# Designing a minibinder against a RelE/ParE family toxin

The target is a bacterial toxin of the RelE/ParE family, or possibly one domain of it, from a type II toxin-antitoxin system.

Target sequence: MYKIKILSRAIDSITSIVDYIAKDNLFYANQVQDYIYKSIRLLEEYPFIGPELDKKYRSIVESKYKFKIVYRISGKTVFIVGIYREQKSWK

Starting binder, 94 residues: NNESEAEIEAIRRIKDMIDDLLSVLAELINEGPDSSSFDTKFQYAKMNVRLIILAVRKLLDPEAKAELLAILEVIKAILEVIKEKNGDFDDDDD

This is the structural model for those sequences.
């Protein structure tokens, strides 16, 4: 299994998403963040499941809330770089 | 009275969130920093504490509010102990 490390930039991006939602619905914000972290944990077993964005980074898009999780792999560690609202499909 | 029903439901949901959080804390303590998911669980726990505190502060019942906030202060202290015992987290951004 690969070890997960969540970089500070990714923590900030999750926090921004969650805080935005929490202004309207705290319990919904909790559900969204729970799903984001569950999606991150899939990369422990399936680190290569996300298509390559370039030579360094990969991403997955979870289907429920459409967040893009951007990450890189170094050794036996998956580094979570950021979480973003998918606004466009990749070409 | 709809306000009381909404308050009771909010308290129930907050208690469920606290139960989930306590389960994650137990995993953090038992597995330690070498676990593949330690950082993920730790950041999840920190984020959950933030949201639960916000939800508790919106409660109308001052006794329920005080009780739940006291529990959350204990949980926050446990998270700080976990952080200190398990050292610094590497924060490497490319």
């Amino acid at each position: 299994m690969y070890k997960i490390k969540i970089l500070s930039r990714a923590i900030d991006s999750i926090t921004s998403i969650v805080d935005y939602i929490a202004k309207d619905n705290l319990f919904y914000a909790n559900q969204v963040q729970d799903y984001i972290y569950k999606s991150i944990r899939l990369l422990e077993e399936y680190p290569f499941i996300g298509p390559e964005l370039d030579k360094k980074y990969r991403s997955i898009v979870e289907s429920k809330y459409k967040f893009k999780i951007v990450y890189r792999i170094s050794g036996k560690t998956v580094f979570i770089v950021g979480i973003y609202r998918e606004q466009k499909s990749w070409k | 009275n709809n306000e009381s029903e909404a308050e009771i439901e909010a308290i129930r949901r907050i208690k469920d969130m606290i139960d989930d959080l306590l389960s994650v804390l137990a995993e953090l303590i038992n597995e330690g920093p070498d676990s593949s998911s330690f950082d993920t669980k730790f950041q999840y726990a920190k984020m959950n504490v933030r949201l639960i505190i916000l939800a508790v502060r919106k409660l109308l019942d001052p006794e329920a509010k005080a009780e739940l906030l006291a529990i959350l202060e204990v949980i926050k202290a446990i998270l700080e102990v976990i952080k200190e015992k398990n050292g610094d987290f590497d924060d490497d951004d490319d």

The site spans the target's N-terminal strand, around K3 to I6, and a helical surface that mixes hydrophobic residues (I11, V18, L26, F27, Y37) with polar ones (D19, N30, D34, R41, E44). The binder meets it with helices 1 and 2, the loop between them and an acidic tail.

All structures and binding outcomes here come from computer prediction, and none has been measured. Each mutant carries a substitution in the binder and is compared with the baseline, the best design up to that point.

## The tail and the middle of helix 2

Tail residue D92 has no lasting contact with the target. What does D92->V do?

Prediction: The substitution is predicted to be harmless, and the baseline stays. Valine only grazes target L7, while binder T40 loses touch with target Y37. A hydrophobic side chain seems to find little to hold here.

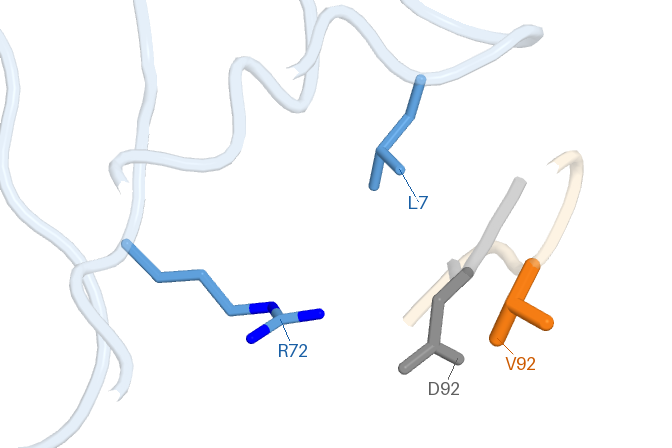
D92->V near target L7 and R72, with the old side chain in gray, the new one in orange and target residues in blue. Here and below, any dashes link polar atoms that lie close in one sampled model; some don't hold up in repeat predictions, and the text doesn't count them.

Q43, in helix 2, rests against target I6, I11 and Y37. How does Q43->H fare?

Prediction: This mutant is expected to be a stronger binder and becomes the baseline. Histidine keeps I11 and Y37 but gives up I6. Its compact, polar ring may fit between those side chains better than a flexible glutamine does.

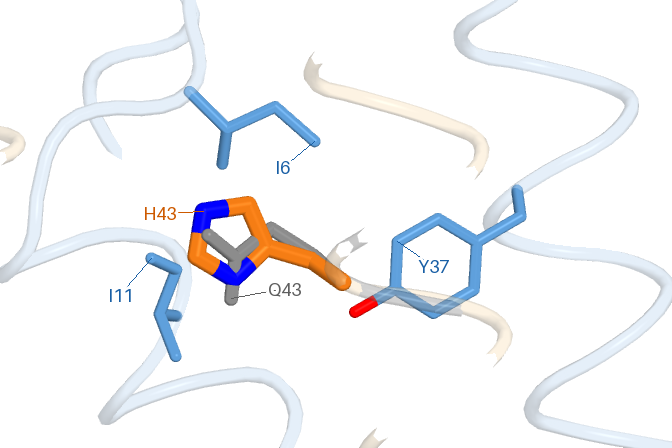
Q43->H with target I6, I11 and Y37.

H43 now lies against target I11 and Y37. What follows from H43->F?

Prediction: Phenylalanine is expected to reduce affinity, so H43 stays. The new ring touches target I6, I11 and I14 but leaves Y37. Binder S37 and T40 pick up contacts with target R41 and I40 respectively, yet binder D39 loses its hydrogen bond to the backbone of target I6. The larger, nonpolar ring may shift the helix enough to break that bond.

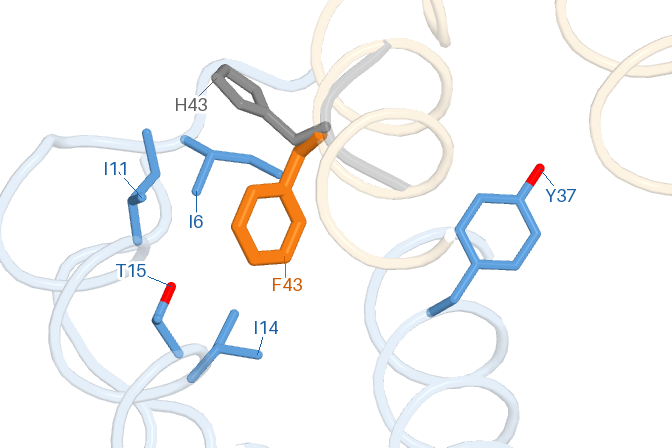
H43->F with target I6, I11, I14, T15 and Y37.

## Along the target's N-terminal strand

D39, early in helix 2, leans on target K5 and hydrogen-bonds to the backbone of target I6. What is the effect of D39->V?

Prediction: The mutant is expected to be a much weaker binder, and D39 is retained. Valine makes only glancing contact with target I4 and I6, and binder Y44 slips off target Q33. Because valine's side chain cannot hydrogen-bond, the likely cause is the lost link to the strand's backbone.

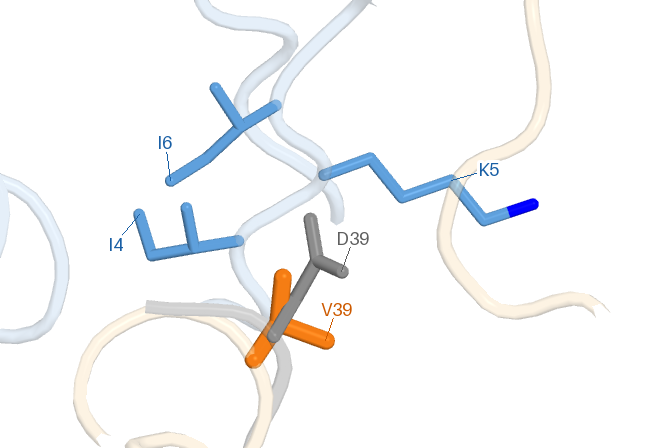
D39->V with target I4, K5 and I6.

Loop residue S36 pairs backbone to backbone with target I4 and hydrogen-bonds to target E44. Does S36->T matter?

Prediction: Threonine is expected to leave affinity about the same, and is not adopted. It preserves both bonds and adds packing against target M1, Y2, K3 and E44. That extra contact apparently contributes little.

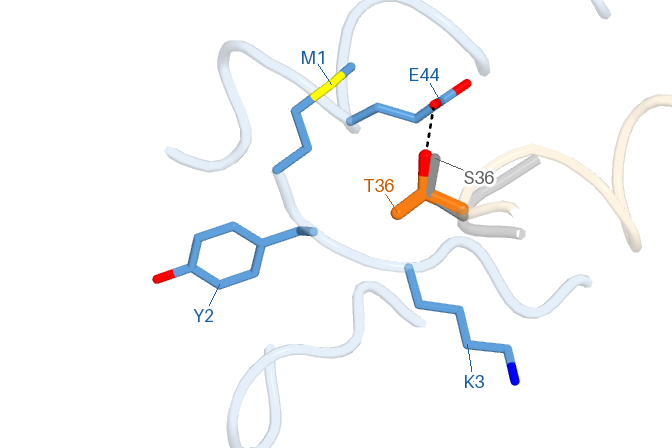
S36->T with target M1, Y2, K3 and E44.

## Facing the target's helices

A10, in helix 1, touches target F27. What happens with A10->N?

Prediction: This change is predicted to be harmless, and the baseline keeps alanine. Asparagine also touches F27, suggesting room for a somewhat larger, polar side chain.

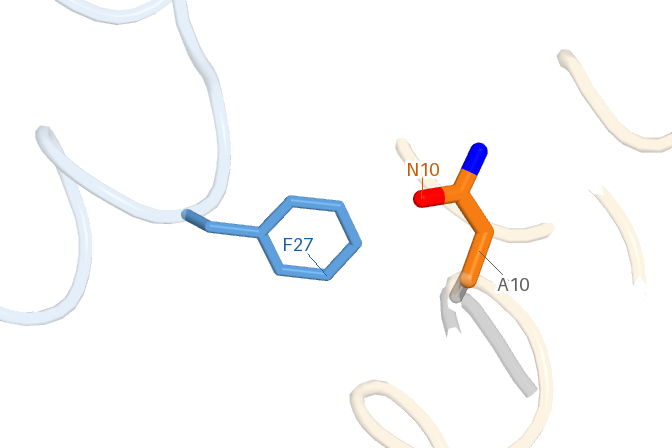
A10->N with target F27.

N48, in helix 2, only just reaches target N30 and Q33. How does N48->K compare?

Prediction: Lysine is expected to enhance affinity and joins H43 in the baseline. It hydrogen-bonds to target N30 and forms a salt bridge with target D34. Its length and positive charge probably let it engage groups that asparagine cannot.

Other contacts shift too. Binder A55 takes over from L54 and K58 against target L26, binder S37 meets target R41, and binder Y44 leaves target Q33.

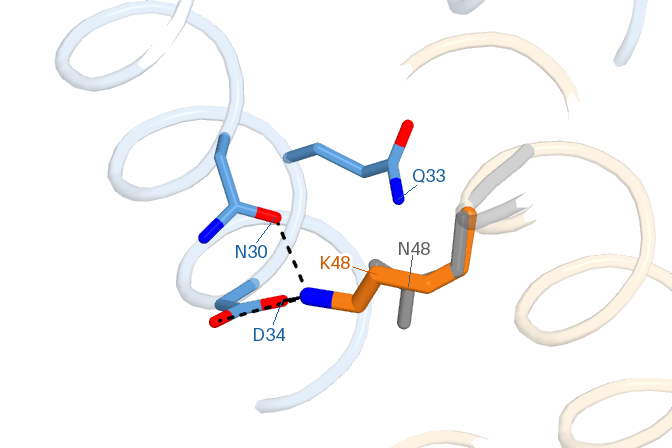
N48->K with target N30, Q33 and D34.

With K48 in place, A10 still touches target F27. What does A10->N do in this setting?

Prediction: No real change in affinity is expected, so alanine remains. Asparagine again keeps the F27 contact, with no apparent benefit from its amide.

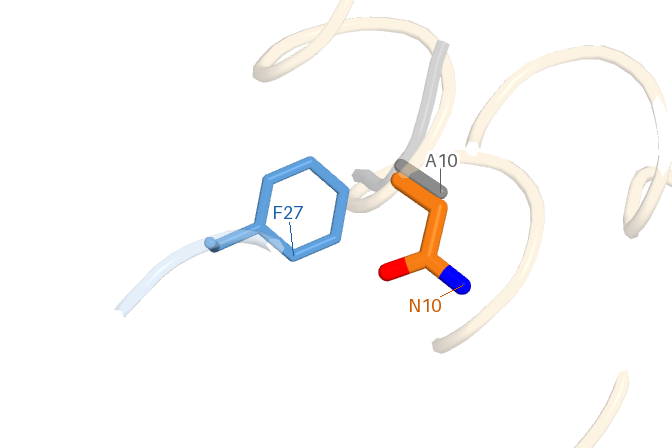
A10->N with target F27, in the binder carrying K48.

M47, in helix 2, reaches target I14, T15, V18 and Q33. What comes of M47->A?

Prediction: The substitution is predicted to be helpful, and A47 is carried forward with H43 and K48. Alanine gives up methionine's contacts and touches target Y37 instead. The contacts alone do not explain the gain. One possibility is that methionine crowds the interface and a small side chain lets the helix settle.

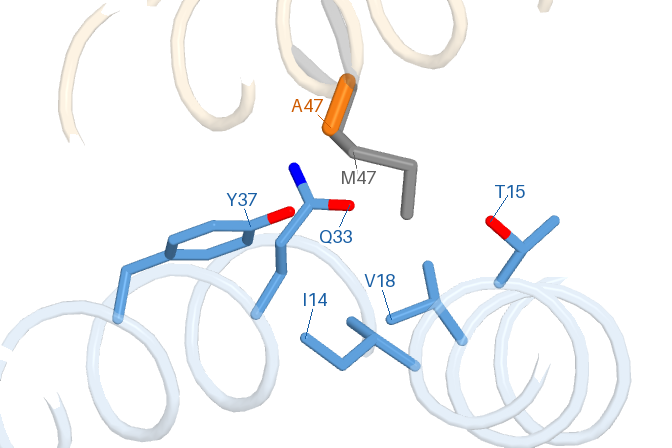
M47->A with target I14, T15, V18, Q33 and Y37.

## Around the edges of the interface

Tail residue D93 sits against target S8. What is the result of D93->A?

Prediction: The mutant is expected to bind about as well as the baseline, which stands. Alanine has no consistent target contact, so the touch on S8 appears dispensable.

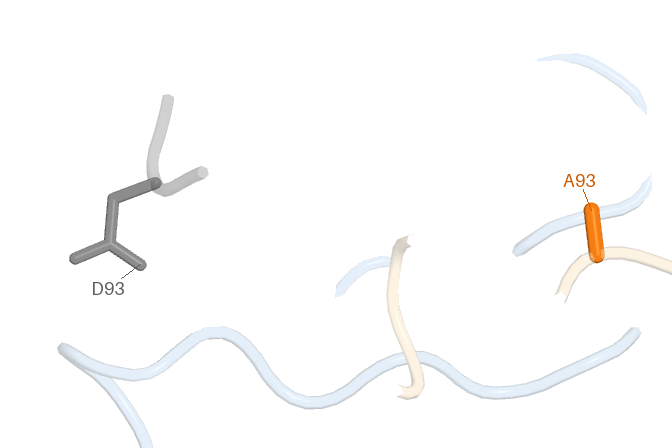
D93->A, with the old binder laid onto the new pose and no target residue near enough to draw.

R13, in helix 1, lies against target F27. How does the binder respond to R13->K?

Prediction: Lysine is predicted to be harmless but is not kept. It stays on F27, which binder A55 now touches as well. Both arginine and lysine have a long aliphatic stem, which may be what the aromatic ring uses.

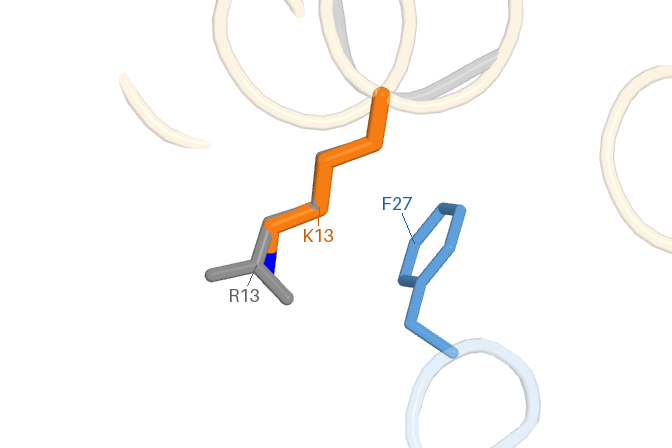
R13->K with target F27.

S36 still has its backbone bond to target I4 and its hydrogen bond to target E44. What about S36->P?

Prediction: Affinity is expected to hold steady, and serine stays. Proline loses the E44 bond but keeps the pairing with I4, presumably through its carbonyl, since it has no backbone NH. As serine, threonine and proline fare alike, the backbone probably matters more here than the side chain.

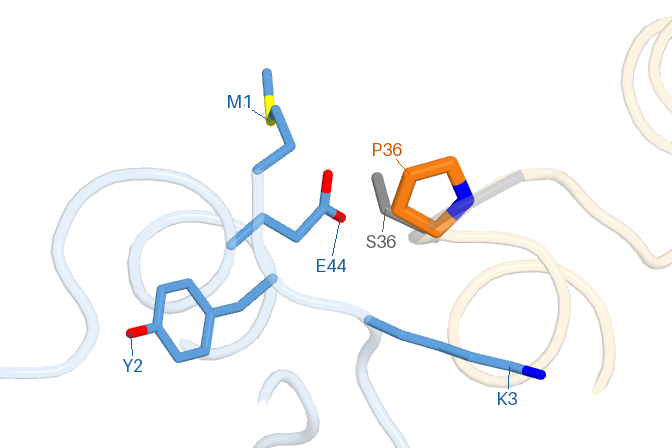
S36->P with target M1, Y2, K3 and E44.

In the current baseline, D39 contacts target K5, forms a salt bridge with it and hydrogen-bonds to the backbone of target I6. What does D39->N change?

Prediction: This substitution is predicted to be harmless, and D39 remains. Asparagine loses the salt bridge but keeps both the K5 packing and the I6 bond. Set beside the valine mutant, this suggests that the position needs a hydrogen-bonding group more than a negative charge.

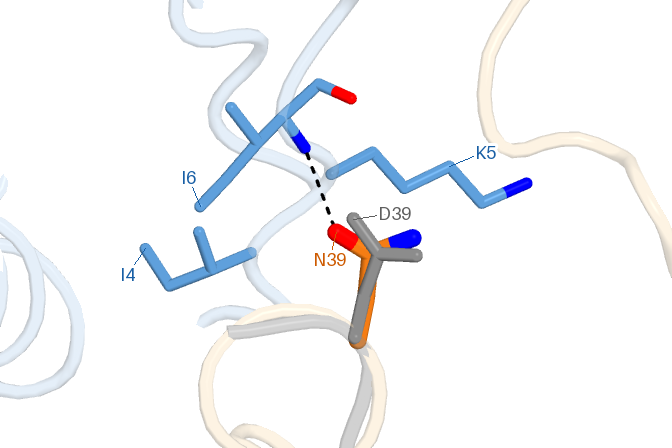
D39->N with target I4, K5 and I6.

A70, in helix 3, makes no regular contact with the target. Does A70->G have an effect?

Prediction: The mutant is expected to be neither a stronger nor a weaker binder, and is set aside. Glycine makes no contact either. It generally destabilizes helices, but no cost to predicted binding shows here.

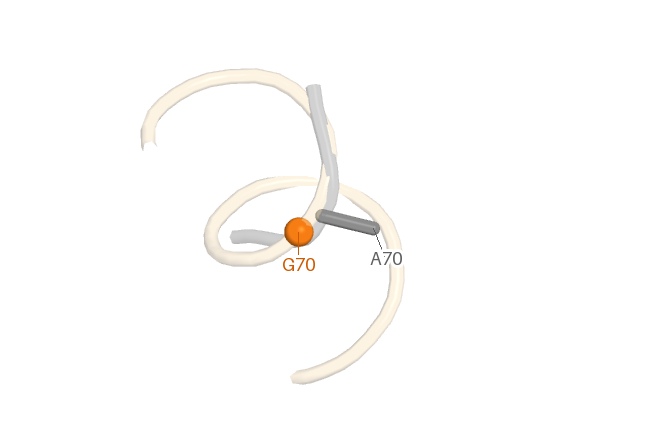
A70->G, with no target residue near enough to draw.

Tail residue D91 now just brushes target S8. How does D91->G turn out?

Prediction: Glycine is predicted to be harmless, leaving the baseline as it is. It brushes target K5 instead, and trading one marginal contact for another seems to matter little.

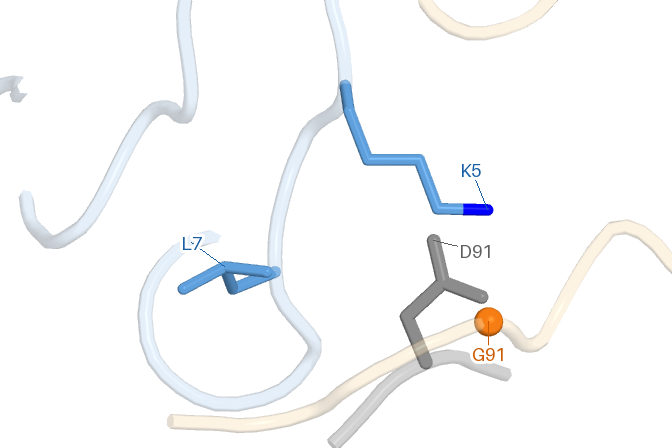
D91->G with target K5 and L7.

L54, in helix 2, is only lightly in touch with target L26. What does L54->M bring?

Prediction: Little difference in affinity is expected, so leucine is retained. Methionine makes fuller contact with L26, but this edge of the site may be too exposed to reward it.

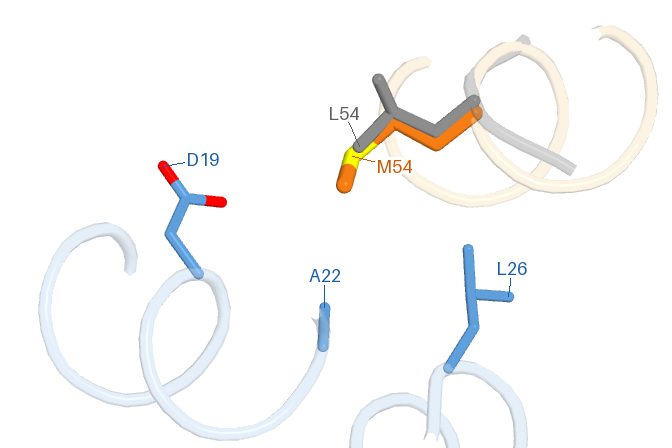
L54->M with target D19, A22 and L26.

The C-terminal residue, D94, forms salt bridges with target K56 and R72, rests on R72 and hydrogen-bonds to target Y57. What happens with D94->S?

Prediction: The change is predicted to be harmless, and the baseline keeps D94. Serine holds none of these contacts. Salt bridges at a mobile, solvent-exposed chain end are often worth little, which may be the case here.

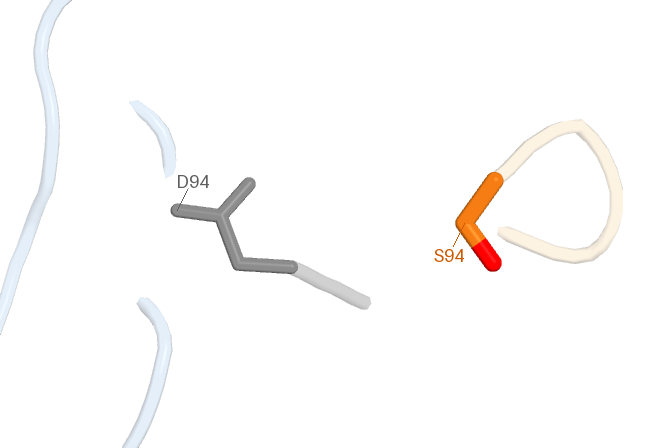
D94->S, with the old binder laid onto the new pose and no target residue near enough to draw.

## The best design and what the target favors

The best design carries Q43->H/M47->A/N48->K, all in helix 2. It is expected to be a much stronger binder than the starting design, and its interface is predicted with confidence.

Final sequence: NNESEAEIEAIRRIKDMIDDLLSVLAELINEGPDSSSFDTKFHYAKAKVRLIILAVRKLLDPEAKAELLAILEVIKAILEVIKEKNGDFDDDDD

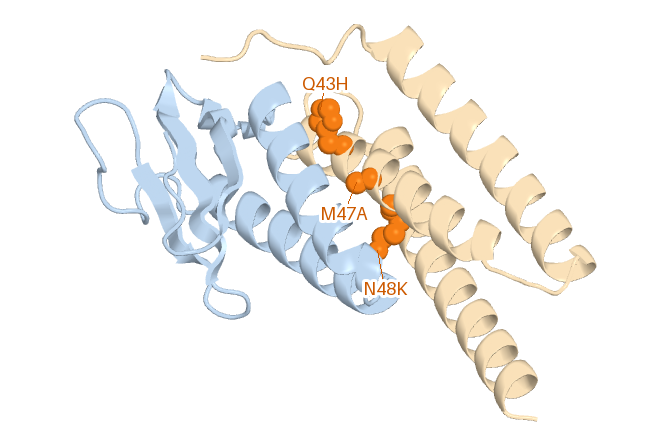
The whole final complex, with the target in pale blue, the binder in pale orange and the side chains that differ from the start as orange spheres.

The predictions favor an interface carried by the binder's helix 2. Position 39 wants a side chain that can hydrogen-bond to the backbone of target I6, either aspartate or asparagine. Position 43, beside target I11, does best with histidine among the residues tried. Position 47 favors a small alanine against target Y37, and position 48 a long, positive lysine that reaches target N30 and D34.

Binder Y44 on target D34 and Y37, binder R50 on target D19, and binder L51 on target V18 and N30 support this surface in the model, though none is tested by substitution. The backbone pairing of binder position 36 with target I4 persists with each side chain tried, and helix 1 covers target F27 with some latitude at positions 10 and 13.

The predictions argue against valine at 39, phenylalanine at 43 and a return to bulky methionine at 47. They show no reward for extra packing at 36 or 54, and little response to single substitutions in the acidic tail. What they favor is a good fit and well-placed polar bonds along helix 2, even at the cost of some hydrophobic contact.